The nanobody covered a mixed surface on an MmcQ/YjbR family DNA-binding protein from Porphyromonadaceae, where strands and loops presented aromatic and aliphatic side chains among charged ones. All structures and binding effects described here were predicted by computation, and none was measured.

Target sequence: MDLETLRSYSLSLPHATEEMPFGEDILVCKVAGKIFIVIWLGEGEPSISLKCDPDYAEELRDRYEGIQPGYHLNKRHWNSVYVDQLPDPLVTKLIRHSWNRVIAGLSRRRRMELQLEPLPE

Starting nanobody: DVQLVESGGGSVQAGGSLRLSCAASGRTDGELPLAWFRQAPGKEREFVVAIPDDGVRKSYADSVKGRFTISVDNAKDTVYLQMNSLKPEDTAVYYCAAAVISVEDNEEKYYWGLGTQVTVSS

Predicted structure:
């Protein structure tokens, strides 16, 4: 899955926005002001950072070499995902999972105000 | 609570070198400083360098590529910025930043240090 497809898919999710707070090589997408994906745009192997249920994160890391603990982000709740090592359907599923995890962390009032509902994974 | 303390700033002549340190304390779950920014007088804060969450690759602003190198010492919870071939336009207050992204339902926060002054004279 190429970088433009990753960006476009991420921005297609409800209320998704993008910014580049860390220079030209790092794209950050947010929902309700919260990061749900970080995309490496620079040279080298494409990778993204995604929020994940801790138990599911451990399962994914055990099954796929292309899924590793986050280095700077919370290692229990964030994975680094090397997208070229994984099937595209799994990558998009994990992006939706991350978005769902982020909105689950919002207050009920905040979710209702923004009309945010979990996406099918 | 994460606290970030920068050190290593000072005055140097053009062409010289400085090494900045950013020590993190009170970190929660292995989070480390991930970026350096700088702010020159009368200018907006600008990006200098970041380490993506893969821990291997680095993203440098074009103005510092080849001159600056970021590195991490996990044992000391410290991030370093080695600055070589300094130019007068590098004069600024340098800030390190950390992102603490929520552990289930916690607020996402960005932490900034107080900054360390770097002055490069011709």
């Amino acid at each position: 899955m190429d970088l433009e497809t990753l960006r476009s898919y991420s921005l297609s999710l409800p209320h998704a926005t993008e910014e580049m707070p860390f220079g030209e090589d790092i794209l950050v997408c947010k929902v309700a002001g919260k990061i749900f994906i970080v995309i490496w745009l620079g040279e080298g192997e494409p990778s993204i950072s995604l929020k994940c249920d801790p138990d599911y994160a451990e399962e994914l890391r055990d099954r796929y070499e292309g899924i590793q603990p986050g280095y700077h982000l919370n290692k229990r709740h964030w994975n680094s995902v090397y997208v070229d090592q994984l099937p595209d359907p799994l990558v998009t599923k994990l992006i939706r999972h991350s978005w769902n995890r982020v909105i689950a962390g919002l207050s009920r009032r905040r979710r209702m105000e923004l009309q945010l509902e979990p996406l099918p994974e | 609570d994460v606290q970030l303390v920068e050190s290593g700033g000072g005055s140097v002549q053009a062409g010289g070198s400085l090494r900045l340190s950013c020590a993190a304390s009170g970190r929660t779950d292995g989070e480390l400083p991930l970026a350096w920014f700088r702010q020159a007088p009368g200018k907006e804060r600008e990006f200098v360098v970041a380490i993506p969450d893969d821990g291997v690759r680095k993203s440098y602003a074009d103005s510092v590529k080849g001159r600056f190198t970021i590195s991490v010492d996990n044992a000391k919870d410290t991030v370093y910025l080695q600055m070589n071939s300094l130019k007068p336009e590098d004069t600024a207050v340098y800030y390190c930043a950390a992102a603490v992204i929520s552990v289930e339902d916690n607020e996402e926060k960005y932490y900034w240090g107080l900054g360390t002054q770097v002055t490069v004279s011709s």

Residues are numbered sequentially along each chain, without an antibody numbering scheme. At the start, the binder's CDR1 and framework met target F22, CDR2 lay against W40 and the Y71–L73 loop, and CDR3 reached I35 and W78. Each design was compared with its parent, the best sequence up to that point.

## Design 1: L32F+R57K+I101Y+Y110D

L32F+R57K+I101Y+Y110D was predicted to be deleterious. In the parent, CDR2's R57 lay on target W40 and hydrogen-bonded to S47 and the E45 backbone, while CDR3's I101 rested against target I35 and W78. Binder L32 and Y110 made only glancing contact. The variant could not be placed reliably, and no single swap could be blamed.

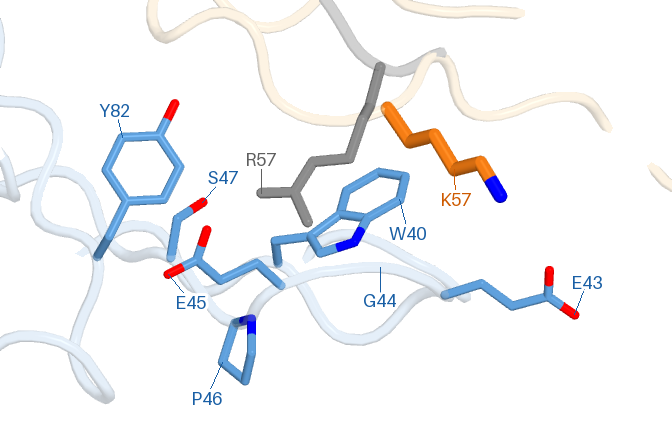
R57K laid onto the parent's pose near target W40, E45 and S47, with the old side chain gray, the new one orange and target residues blue. Here and below, any dashes link polar atoms that lie close in one sampled model; some don't hold up in repeat predictions, and the text doesn't count them.

## Design 2: R57F

R57F alone scored below the parent. Phenylalanine could not make arginine's hydrogen bonds to target E45 and S47, which may have mattered in this setting, but the model gave no dependable pose in which to check.

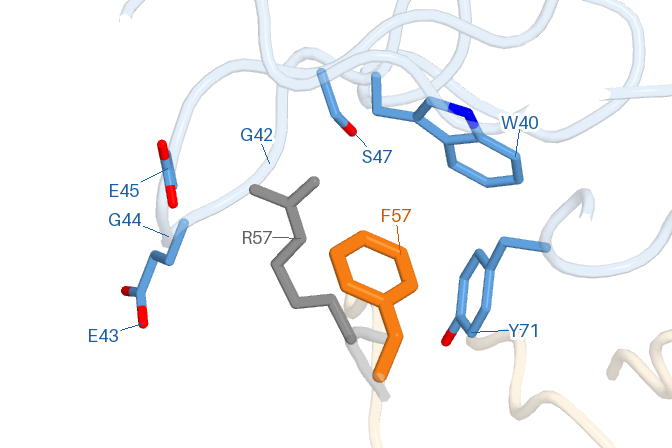
R57F with target W40, E45 and S47.

## Design 3: P33N

With P33N in CDR1, the modelled interaction got weaker. The proline had only brushed target H72, and the variant's placement was uncertain, so contacts did not explain the loss.

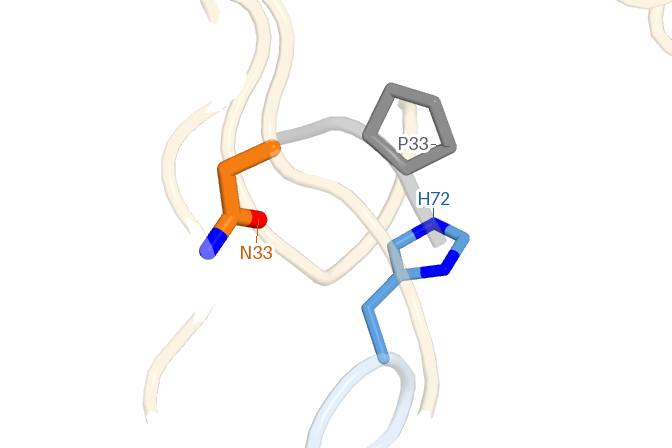
P33N beside target H72.

## Design 4: E108S

E108S in CDR3 was predicted to be beneficial. The glutamate had grazed target G33, K34 and I35, whereas serine settled against K34 and I35 and hydrogen-bonded to the I35 backbone. Removing a poorly engaged charge may have let the loop sit closer. Binder Y110 also gained a hydrogen bond to target E19, and this design became the parent.

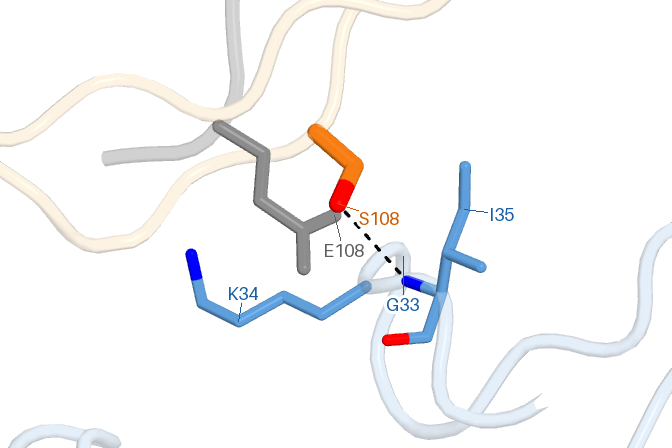
E108S with target G33, K34 and I35.

## Design 5: R57F

On the new parent, R57F was predicted to be neutral. The ring kept contact with target W40 and reached E43 and G44, but gave up the hydrogen bond to the E45 backbone. Packing apparently offset the lost polar contact, showing that a swap's effect can depend on the surrounding sequence. The parent was retained.

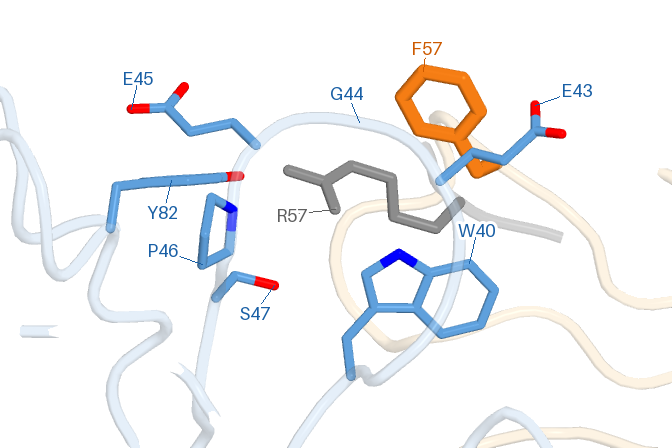
R57F with target W40, E43, G44 and E45.

## Design 6: L32I+D53Y+R57M+A97W

L32I+D53Y+R57M+A97W scored far below the parent. Binder L32 had been resting on target W78, R57 on W40, and D53 had shared a backbone hydrogen bond with Y71. Tryptophan at 97 added considerable bulk near target F22. Crowding was plausible, but without a trustworthy pose the cause stayed open.

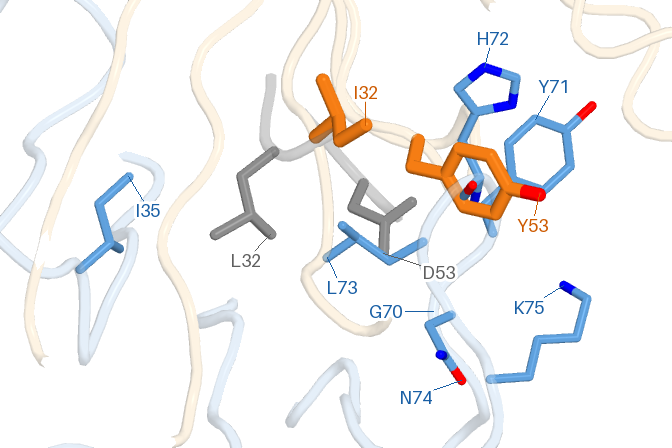
D53Y and L32I laid onto the parent's pose near target I35, Y71, H72 and L73.

## Design 7: S108L

S108L was expected to give a weaker binder. Leucine touched target P21 and I35 but could not keep serine's hydrogen bond to the I35 backbone. The pose shifted, bringing binder N106 onto that backbone and pulling binder L34 off target H72. The branched side chain may have fitted this spot awkwardly.

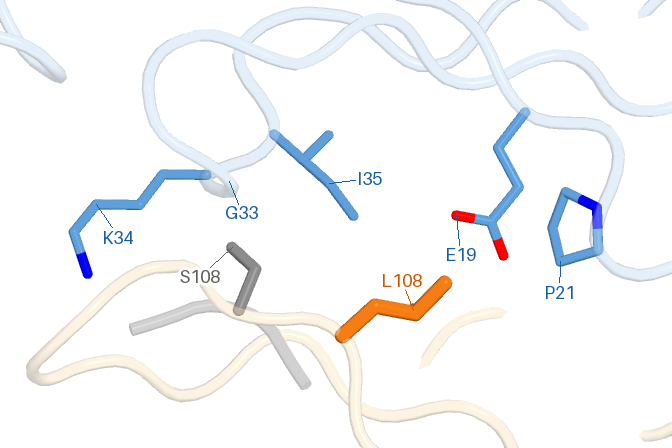
S108L with target P21, K34 and I35.

## Design 8: I101L

I101L scored level with the parent. Isoleucine had leaned on target W78, and leucine reached I35 and L73 as well. This hydrophobic patch seemed to accept either shape, with no reward for the extra contact, so I101 stayed.

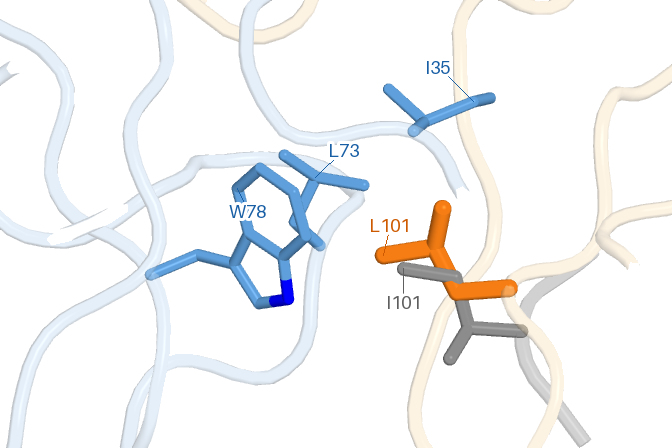
I101L with target I35, L73 and W78.

## Design 9: L32I+P33A

The modelled interaction got much stronger with L32I+P33A. Residue 32 left target W78 and lay loosely near I26, V28, I35, V38 and L73, while A33 kept proline's contact with F22 but not I26. As the pose shifted, binder D54 met target Y71, and binder N106 hydrogen-bonded to the I35 backbone as S108 let go of it.

Replacing proline may have helped CDR1 turn toward this hydrophobic surface, although asparagine at 33 had not helped and neither swap was tested alone. Both were carried forward.

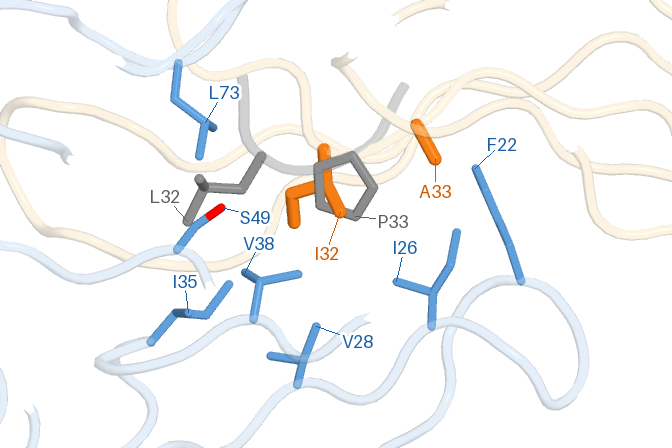
L32I and P33A with target F22, I26, V28, I35, V38 and L73.

## Design 10: A35L+P52I+R57T+A97W

A35L+P52I+R57T+A97W was predicted to be strongly deleterious, and no convincing pose emerged. Binder A35 and A97 had both touched target F22, so enlarging them may have left the ring too little room. The swaps at 52 and 57 also altered residues lying on target W40, so the blame could not be divided.

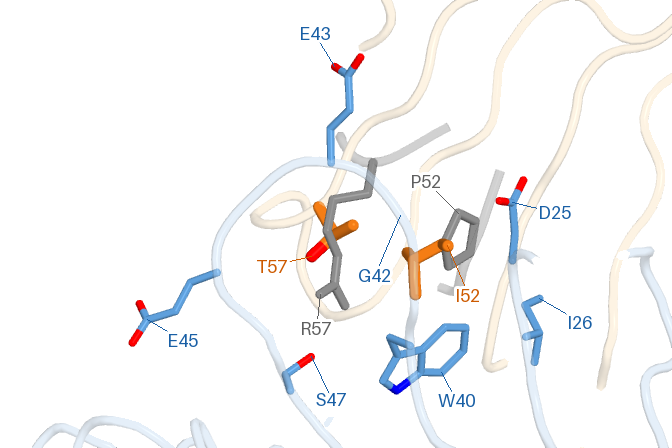
R57T and P52I with target I26, W40 and S47.

## Design 11: R27N+R57F+E107Q+S108M

R27N+R57F+E107Q+S108M scored above the parent and replaced it. F57 gave up arginine's hydrogen bond to target S47 but spread across D25, I26, W40 and G42. M108 traded a hydrogen bond with target K30 for packing on V28 and I35, where its flexible chain may have fitted better than leucine had. Q107 lost a salt bridge to target K34, and N27 made no lasting contact. Added hydrophobic packing probably outweighed the polar losses, though the gain belonged to the set.

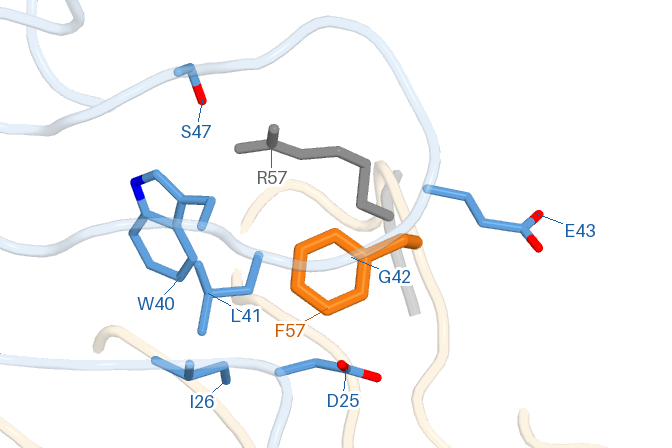
R57F with target D25, I26, W40 and G42.

## Design 12: Y110N

Y110N in CDR3 was expected to make a much weaker binder. Tyrosine had hydrogen-bonded to target E19 while lying on P21 and F22. Asparagine kept only the F22 contact, and binder F47 and A50 lost their hold on that ring. Tyrosine's length and polar tip appeared to suit this junction of nonpolar and acidic surface.

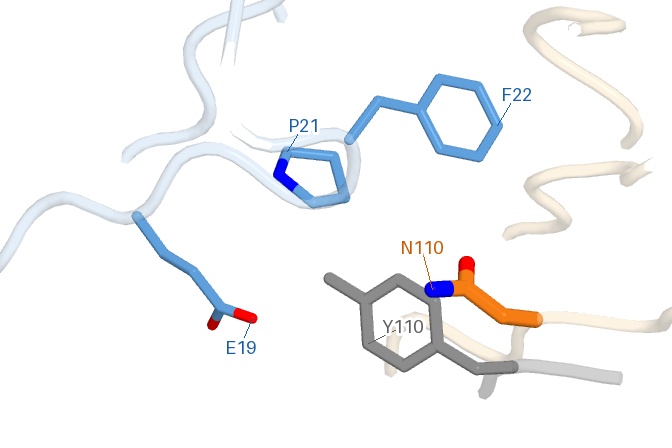
Y110N with target E19, P21 and F22.

## Design 13: A99L

A99L fell far below the parent in the predictions. Leucine kept alanine's contact with target F22 and added P21, so the contacts alone did not account for the drop. One inference was that the space around F22 was already full, and a larger CDR3 side chain strained the fit.

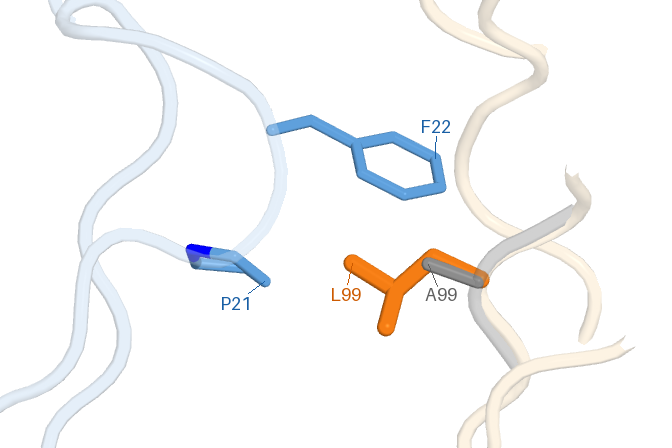
A99L with target P21 and F22.

## Design 14: M108S

M108S made the modelled interaction much weaker, and the binder no longer had a well-defined placement. Serine was presumably too short to replace methionine's packing on target V28 and I35. It had improved on glutamate earlier, but the parent had since changed pose and lost the E107 salt bridge, perhaps leaving it reliant on methionine.

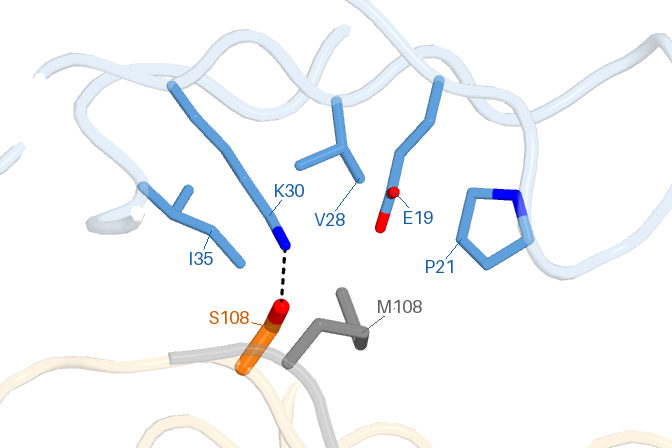
M108S with target P21, V28 and I35.

## Design 15: N106D

N106D in CDR3 was predicted to be beneficial. Aspartate kept the contact with target K34 and the backbone-to-backbone hydrogen bond with I35. It lost asparagine's additional bond to the I35 backbone but formed a salt bridge with K51. A negative charge between these lysines likely explained the gain, and the swap joined the parent.

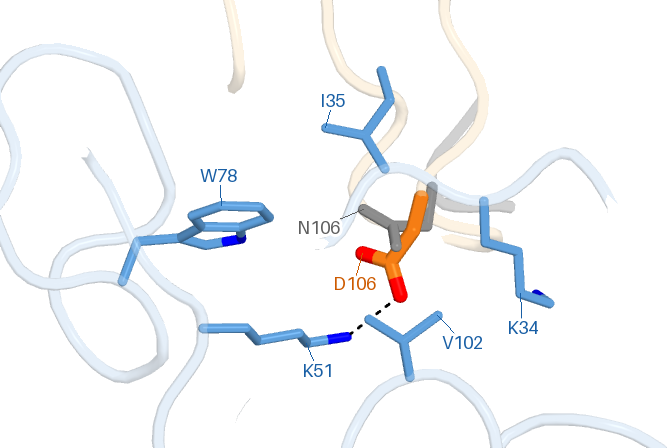
N106D with target K34, I35 and K51.

## Design 16: G30A+I32S+D53E+Y110L

G30A+I32S+D53E+Y110L scored well below the parent, by a large margin. Binder G30 and D53 had hydrogen-bonded to target H72, I32 had rested on L73, and Y110 had bonded to E19. Leucine could not keep that last bond, and serine offered less nonpolar surface, but with the pose unresolved their separate effects were unknown.

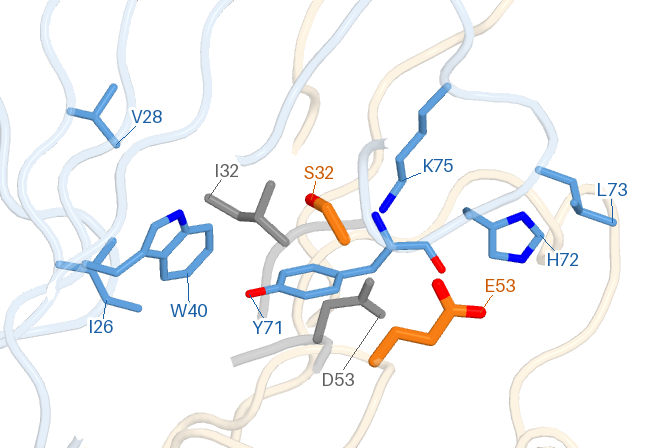
D53E and I32S with target Y71, H72 and L73.

## Design 17: T28Y+A33S+L34W+D53L

T28Y+A33S+L34W+D53L was expected to be a far weaker binder. Leucine at 53 could not make aspartate's side-chain hydrogen bonds to target H72. Binder A33 had lain on target F22, with L34 just touching it, so the added polarity and bulk there may also have hurt. No reliable structure was available to tell these apart.

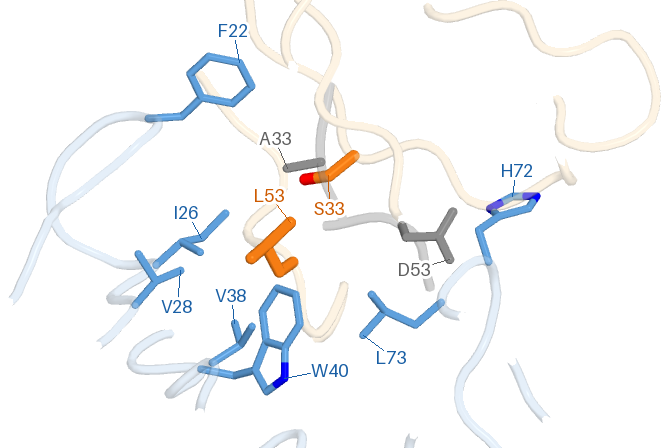
D53L and A33S laid onto the parent's pose near target F22, H72 and L73.

## What the target wanted

Design 15 was the best overall, carrying R27N+L32I+P33A+R57F+N106D+E107Q+E108M. It was predicted to bind far better than the starting nanobody, with a confidently modelled interface.

Final sequence: DVQLVESGGGSVQAGGSLRLSCAASGNTDGEIALAWFRQAPGKEREFVVAIPDDGVFKSYADSVKGRFTISVDNAKDTVYLQMNSLKPEDTAVYYCAAAVISVEDDQMKYYWGLGTQVTVSS

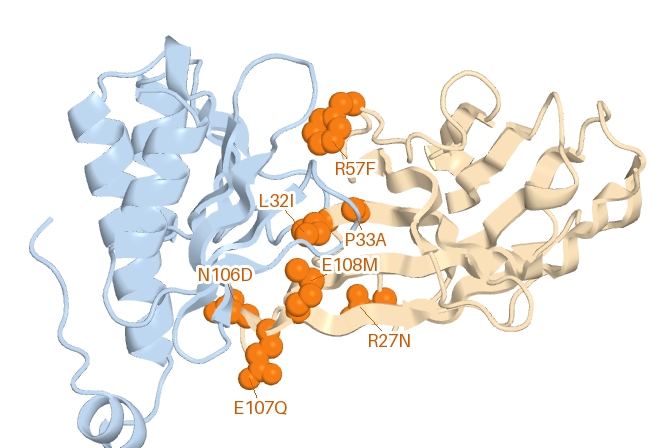
The final complex, with the target pale blue, the binder pale orange and side chains that differ from the start as orange spheres.

The predictions favored a close-fitting pocket for target F22, built from the binder's small A33, A35, A50, A97 and A99 and its aromatic F37, F47 and Y110. In CDR3 they favored tyrosine at 110 to reach target E19, methionine at 108 against V28 and I35, and aspartate at 106 beside K51. Either isoleucine or leucine served at 101.

Elsewhere, the best model placed binder I32 on target L73 and held H72 through binder G30 and D53, although no swap isolated these positions. Binder F57 covered target W40, but its value depended on context.

The predictions argued against bulk around target F22, most clearly at binder position 99, against asparagine at 33, and against shortening Y110 or M108 once the surrounding interface had formed.